# Side-chain variants of a nanobody against a Pantoea tail fiber assembly protein

A surface that mixes charged and nonpolar side chains poses a chemical problem: a binder must cover the nonpolar groups without leaving buried charges unpaired. The site examined here, on a tail fiber assembly protein from Pantoea, was of this kind.

Target sequence: MAFGYSAKKNAFYLLDEEAAYRASGNWPDDVRPVSDDIWQKFAGTPPEGKQRVAGKEGTPVWVDLPEHEERTIEENQAVKNALLEKADTEIRMLSVVQEVYGLSDDEKQRLGAWKKHLAEVYRLNASVREKVDWPVAPVHS

Starting nanobody (VHH) sequence: QLQLVESGGGLVQAGGSMRLSCAASRNIELYTVGWHRQAPGKQRELVAKIFLTLTKYADSVKGRFTISRDNTKNTVYLQMNSLKVEDTAVYYCAAKDMLTGDRYWGQGTQVTVSS

Modelled complex:
């Protein structure tokens, strides 16, 4: 009943507390009264995949969260390096098994797959700001 | 299907400290994992995120909050120091698979800072 909404702050205020907020300098100049329905619908946790924003008349509305796929070059390079290290570790482990015990047919297949994966990841350009199509790591049975 | 479970919330006095945990149901090494918070009447906002050794913090928490991870436990932590009343919010753990782009959210944990 006694709620206002500030589009500038994208926030709700108790209208009965205006004097206290003004005394602390925390009362936006665009607070407008809103119905209890508006407050009840928009003040709490957003629906899945939504965020509250100020609508065109200064009232709250739900919009879809943007699919923010912005990547940094640093993040892409870190993914590449992590994939290379994983492949190198798997190859090293299989090489030790080969030296001590010899490889089973499954292990021979895995070694070849990891070497191929290493080469594919190595050739990828990770100095980009978009999503890279990373090759799928080997699996075995 | 990655599951995220937050824990560690509760009531704390201003100036105090609290540690949040986000436990994942599987390995999260190649996920960006972070904390978002939503105060009553406010938008959900990023607090901190971590991917490998890369971290990012909201300006409002820099110097007070530290995000870290323990891959052996599939867990990400948020250490919150010098807490203020305005840090009161529901804190959500979120993860993004950096290979596929798939996103996952926890159910949230309440943090209340009293003066």
């Amino acid at each position: 009943m006694a709620f206002g909404y500030s589009a500038k702050k994208n926030a709700f205020y108790l209208l009965d507390e205006e004097a206290a907020y003004r005394a602390s300098g925390n009362w936006p100049d665009d607070v407008r009264p809103v119905s209890d329905d508006i407050w009840q619908k928009f003040a709490g946790t957003p629906p899945e995949g939504k965020q509250r924003v100020a609508g065109k008349e200064g009232t709250p509305v739900w919009v879809d969260l943007p699919e923010h796929e912005e990547r940094t070059i640093e993040e892409n390079q870190a993914v590449k390096n992590a994939l290379l290290e994983k492949a190198d570790t798997e190859i090293r482990m299989l090489s030790v098994v080969q030296e001590v015990y010899g490889l089973s047919d499954d292990e021979k297949q895995r070694l070849g797959a990891w070497k191929k994966h290493l080469a594919e990841v190595y050739r990828l350009n990770a100095s980009v700001r978009e999503k890279v199509d990373w090759p799928v790591a080997p699996v075995h049975s | 299907q990655l599951q995220l479970v937050e824990s560690g919330g509760g009531l704390v006095q201003a100036g105090g400290s609290m540690r949040l945990s986000c436990a994942a149901s599987r390995n999260i090494e190649l996920y960006t994992v972070g904390w978002h918070r939503q105060a009553p009447g406010k938008q959900r906002e990023l607090v901190a995120k971590i991917f490998l050794t890369l971290t990012k913090y909201a300006d409002s928490v820099k110097g007070r909050f530290t995000i870290s991870r323990d891959n052996t436990k599939n867990t990400v932590y948020l250490q919150m120091n010098s807490l203020k009343v305005e840090d009161t919010a529901v804190y959500y753990c979120a993860a993004k698979d950096m290979l596929t782009g798939d996103r996952y959210w926890g159910q949230g944990t309440q943090v209340t800072v009293s003066s």

Residues were numbered sequentially along each chain, not by an antibody convention. Binding was never measured, and all structures and outcomes were computed predictions.

## Trial 1: L54Y

L54Y replaced a leucine in the binder's CDR2 that rested against the target's helical Glu74 and Glu75. The variant came out behind the starting design in the prediction. It could not be placed reliably on the target, leaving the cause unclear.

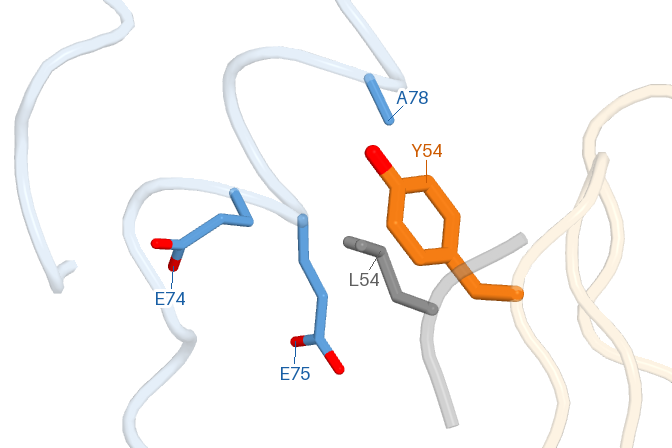
L54Y near target Glu74, Glu75 and Ala78, with the old side chain gray, the new one orange and target residues blue. Each close-up shows one of several predicted models, with close polar atoms joined by dashes; a bond that most other predictions lack is treated as absent in the text.

## Trial 2: L99A

L99A shortened a CDR3 leucine that contacted target Leu83 and Trp134. Predicted binding was reduced relative to the start. No dependable binding mode emerged, but alanine was probably too small to cover this hydrophobic patch.

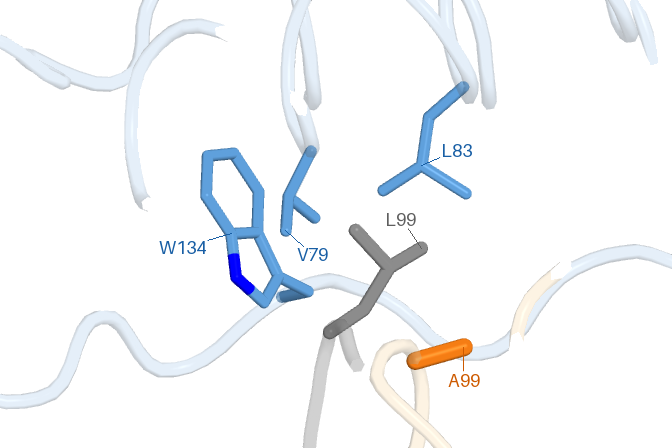
L99A with target Val79, Leu83 and Trp134.

## Trial 3: T32R

T32R altered a CDR1 threonine that had no consistent target contact. The variant was superior by the score and became the best design so far. The binder shifted, Arg32 formed salt bridges with target Glu67 and Glu75, and binder His36 met Glu67. A long cationic side chain apparently reached carboxylates that threonine could not.

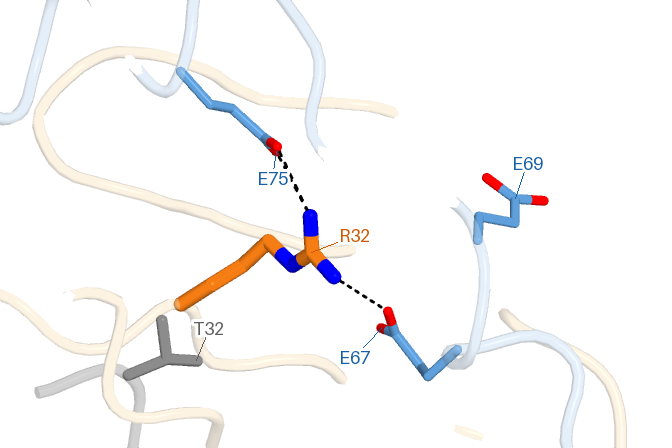
T32R with target Glu67, Glu69 and Glu75.

## Trial 4: F51H

In the T32R design, F51H changed a CDR2 phenylalanine lying against target Glu75 and Val79. Predicted binding was reduced, and phenylalanine stayed. The variant's placement was uncertain, although the more polar ring may have been a poor partner for Val79.

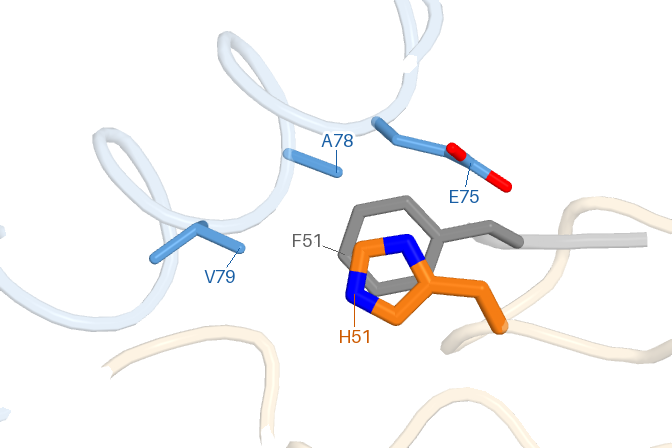
F51H with target Glu75, Ala78 and Val79.

## Trial 5: F51L/R103Y

F51L/R103Y replaced the same phenylalanine together with a CDR3 arginine that only grazed target Glu48, Glu67 and His68. The pair came out ahead in the prediction and was carried forward.

Leu51 still contacted target Glu75 and Val79, while Tyr103 settled against Glu67. Binder Leu30 and Leu52 gained contacts with target Leu83 and Ala82, respectively, and binder Lys49 formed a salt bridge with Glu69. Binder Arg44 lost its contact with target Leu65, as did Met98 with Glu75. Better nonpolar packing may have contributed, but neither mutation could be credited alone.

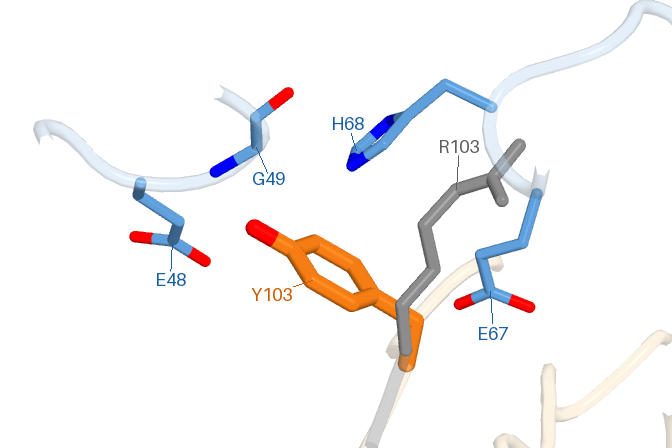
R103Y with target Glu48, Gly49, Glu67 and His68.

## Trial 6: L51N

L51N put an amide in place of the binder leucine touching target Glu75 and Val79. The variant fell far behind the best design so far in the prediction and had no reliable placement. Because asparagine is close to leucine in size, polarity was the likely problem, in agreement with F51H.

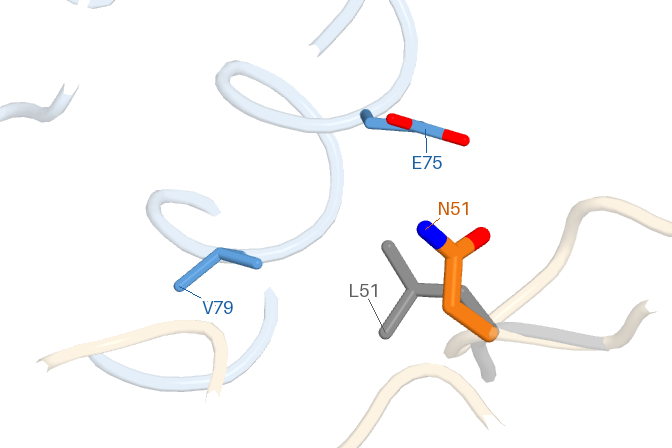
L51N, laid onto the earlier design's pose, with target Glu75 and Val79.

## Trial 7: L52W

L52W enlarged a CDR2 residue seated on the target's helical Ala78 and Ala82. Predicted binding was greatly reduced, so leucine was kept. Trp52 lay against target Ala82 and Glu85 in a shifted complex. Binder Leu51 gained contact with Ala78, but Arg32 lost its hydrogen bond to the target's Glu69 backbone. The bulky indole probably displaced the binder from a close fit over the two alanines.

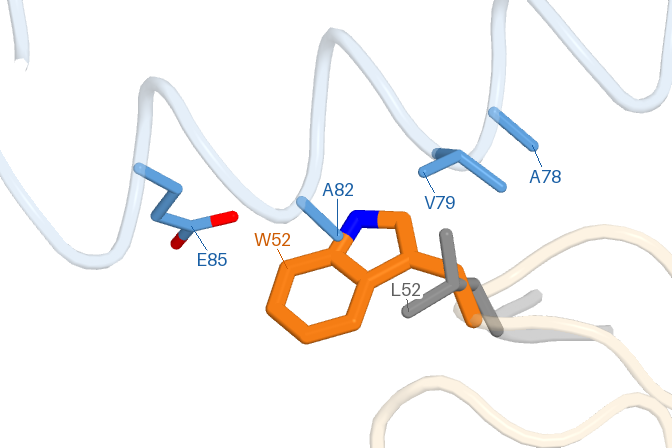
L52W with target Ala78, Val79, Ala82 and Glu85.

## Trial 8: Y103F

Y103F removed the hydroxyl from the binder ring resting on target Glu67. Predicted binding was improved, making this the best design so far. Phe103 contacted both Pro66 and Glu67 of the target. In the binder framework, Trp105 also reached Pro66, and Asp59 formed a salt bridge with target Lys56. The less polar ring may have fitted more readily against proline, a common partner for aromatic side chains.

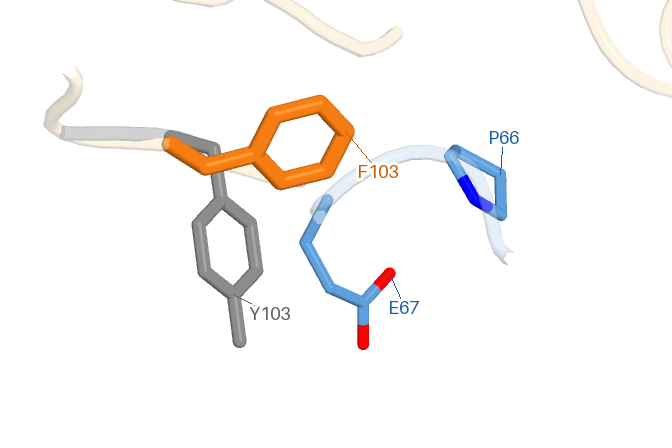
Y103F with target Pro66 and Glu67, the old binder laid onto the new pose.

## Trial 9: F103M

F103M exchanged that ring, which covered target Pro66 and Glu67, for a flexible thioether. The variant was inferior by the score and was set aside. Met103 found no stable partner, and the salt bridges from binder Arg32 to target Glu69 and from Asp59 to Lys56 disappeared. The position seemed to need a flat ring as well as hydrophobicity.

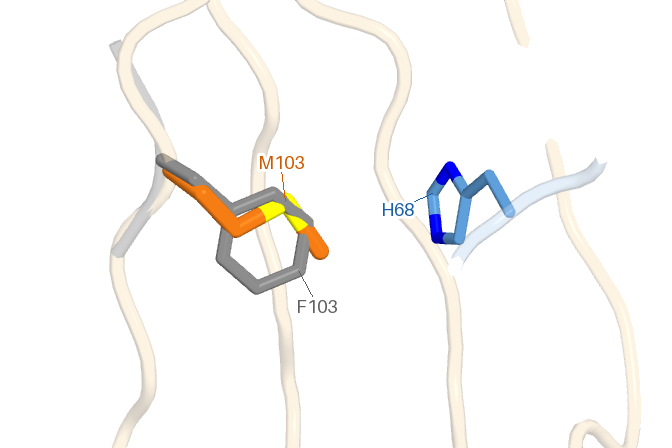
F103M with target His68, the old binder laid onto the new pose.

## Trial 10: R32S

R32S replaced the binder arginine, which by then formed salt bridges with target Glu69 and Glu75 and hydrogen bonds to the backbone of Glu69 and Glu70. Serine came out behind in the prediction. It made no lasting contact, the binder moved, its His36 and Phe103 left target Pro66, and its Asp59 parted from Lys56. This suggested that arginine also helped to orient the binder.

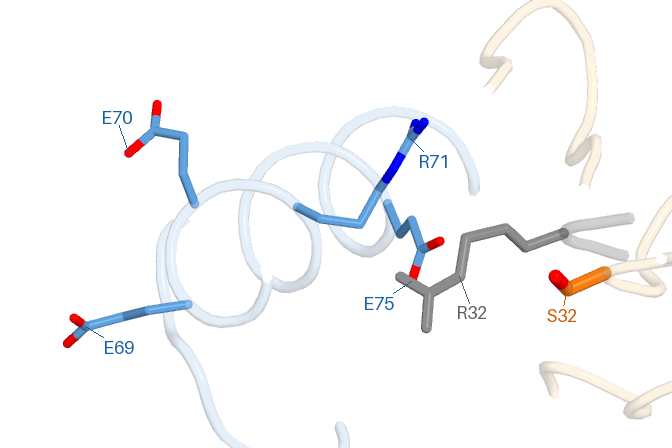
R32S with target Glu69, Glu70, Arg71 and Glu75.

## Trial 11: T100V

T100V swapped a hydroxyl for a methyl on a CDR3 residue that only brushed target Lys131. Predicted binding was essentially unchanged, and threonine stayed. Val100 was equally peripheral, which probably explained the tolerance, although binder Leu51 lost contact with target Val79.

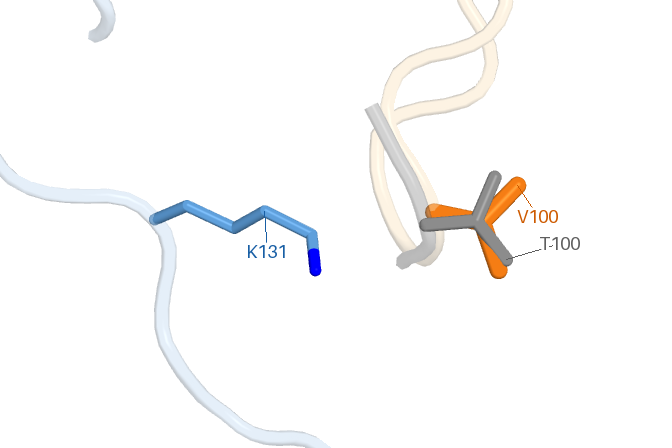
T100V with target Lys131.

## Trial 12: L52I

L52I moved the branch point of the binder side chain on target Ala78 and Ala82. The variant was about level by the score and was not adopted. Ile52 kept only the Ala78 contact, so a similarly sized aliphatic group appeared sufficient.

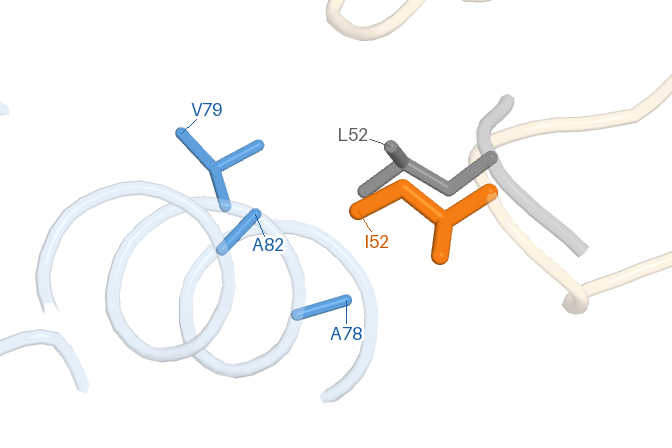
L52I with target Ala78, Val79 and Ala82.

## Trial 13: R32H/L54N

R32H/L54N changed both the binder arginine engaging target Glu69, Glu70 and Glu75 and the leucine against Glu74 and Glu75. The pair was far inferior by the score and yielded no trustworthy complex. Histidine, shorter and mostly neutral, probably could not replace arginine's salt bridges, and asparagine may have weakened packing, but their effects were not separated.

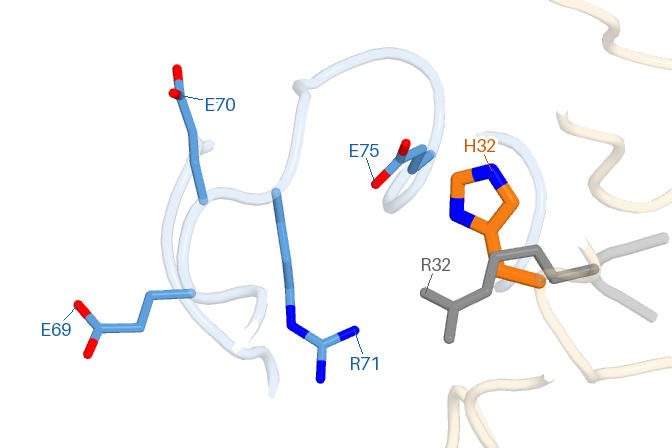
R32H with target Glu69, Glu70, Arg71 and Glu75.

## Trial 14: L99I

L99I altered the CDR3 leucine, whose partner in the best design so far was target Trp134. Predicted binding was about the same, and leucine remained. Ile99 preserved that contact and formed a backbone hydrogen bond with target Lys131. Either isomer seemed able to cover the indole.

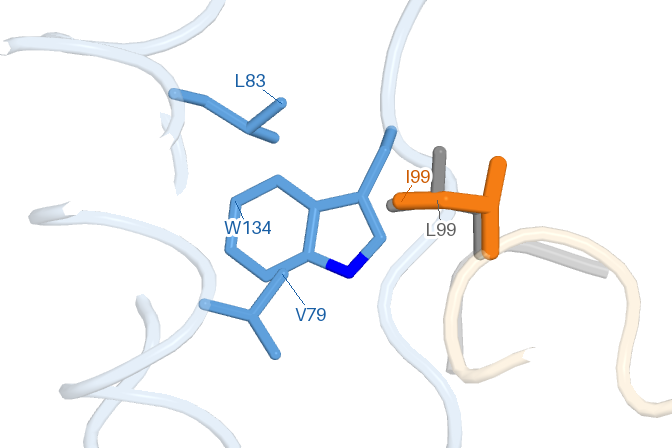
L99I with target Val79, Leu83 and Trp134.

## Trial 15: L99D

L99D introduced a carboxylate where binder Leu99 met target Trp134. The variant came out far behind in the prediction. Asp99 hardly reached target Lys131 or Trp134. Binder Arg32 lost its packing against Glu69 and its hydrogen bond to Glu70, while target Val79 lost contact with binder Met98 and gained one with Leu52. The cost of placing a charge against a hydrophobic patch was the likely cause.

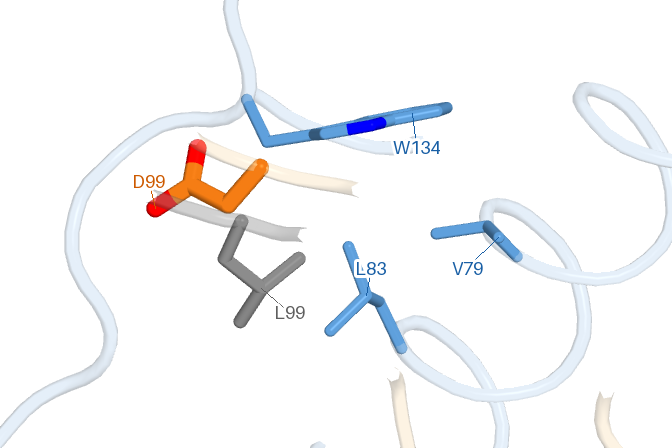
L99D with target Val79, Leu83 and Trp134.

## Trial 16: L99V

L99V trimmed one carbon from the binder side chain on target Trp134. The variant roughly tied in the prediction and was not carried forward. Like isoleucine, valine contacted Trp134 and made a backbone hydrogen bond with target Lys131. It apparently supplied enough nonpolar surface where alanine had not.

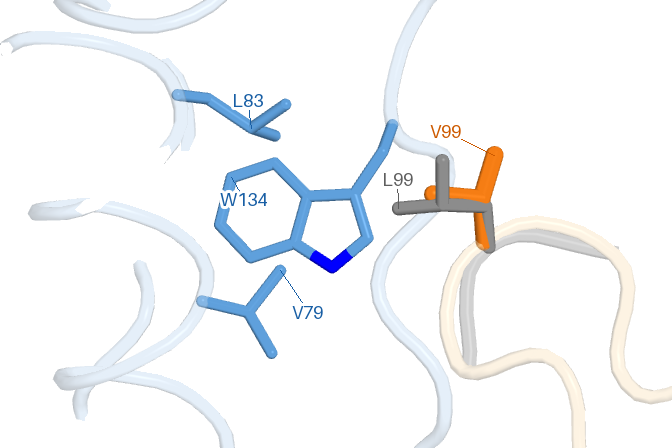
L99V with target Val79, Leu83 and Trp134.

## Final design: T32R/F51L/R103F

The best design overall came from trial 8. It was far superior to the start by the score, and its interface was predicted with moderate confidence.

Final sequence: QLQLVESGGGLVQAGGSMRLSCAASRNIELYRVGWHRQAPGKQRELVAKILLTLTKYADSVKGRFTISRDNTKNTVYLQMNSLKVEDTAVYYCAAKDMLTGDFYWGQGTQVTVSS

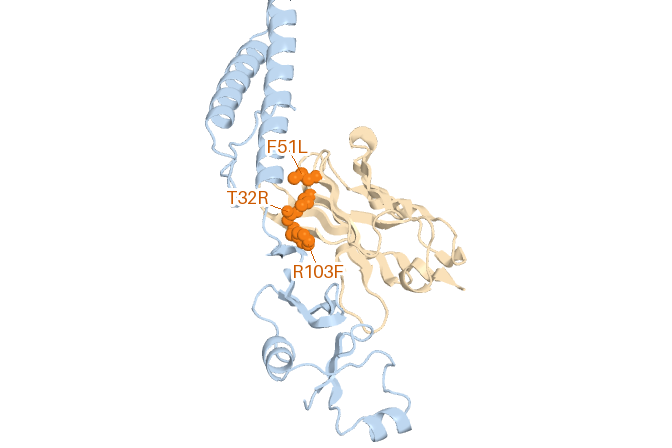
The final complex, with the target pale blue, the binder pale orange and the side chains changed by T32R/F51L/R103F as orange spheres.

The predictions favored a binder with a cationic anchor flanked by nonpolar contacts. Arginine at binder position 32 engaged target Glu69 and Glu75, supported by salt bridges from binder Lys49 and Asp59. Position 103 did best with an aromatic ring, preferably phenylalanine, against target Pro66 and Glu67. Leucines at binder positions 51, 52 and 54 covered the target helix from Glu74 to Ala82, with isoleucine tolerated at 52. Position 99 accepted leucine, isoleucine or valine against target Trp134, and position 100 took threonine or valine alike.

The predictions disfavored short neutral residues at binder position 32, polar residues at 51, bulky aromatics at 52 and 54, alanine or aspartate at 99, and methionine at 103.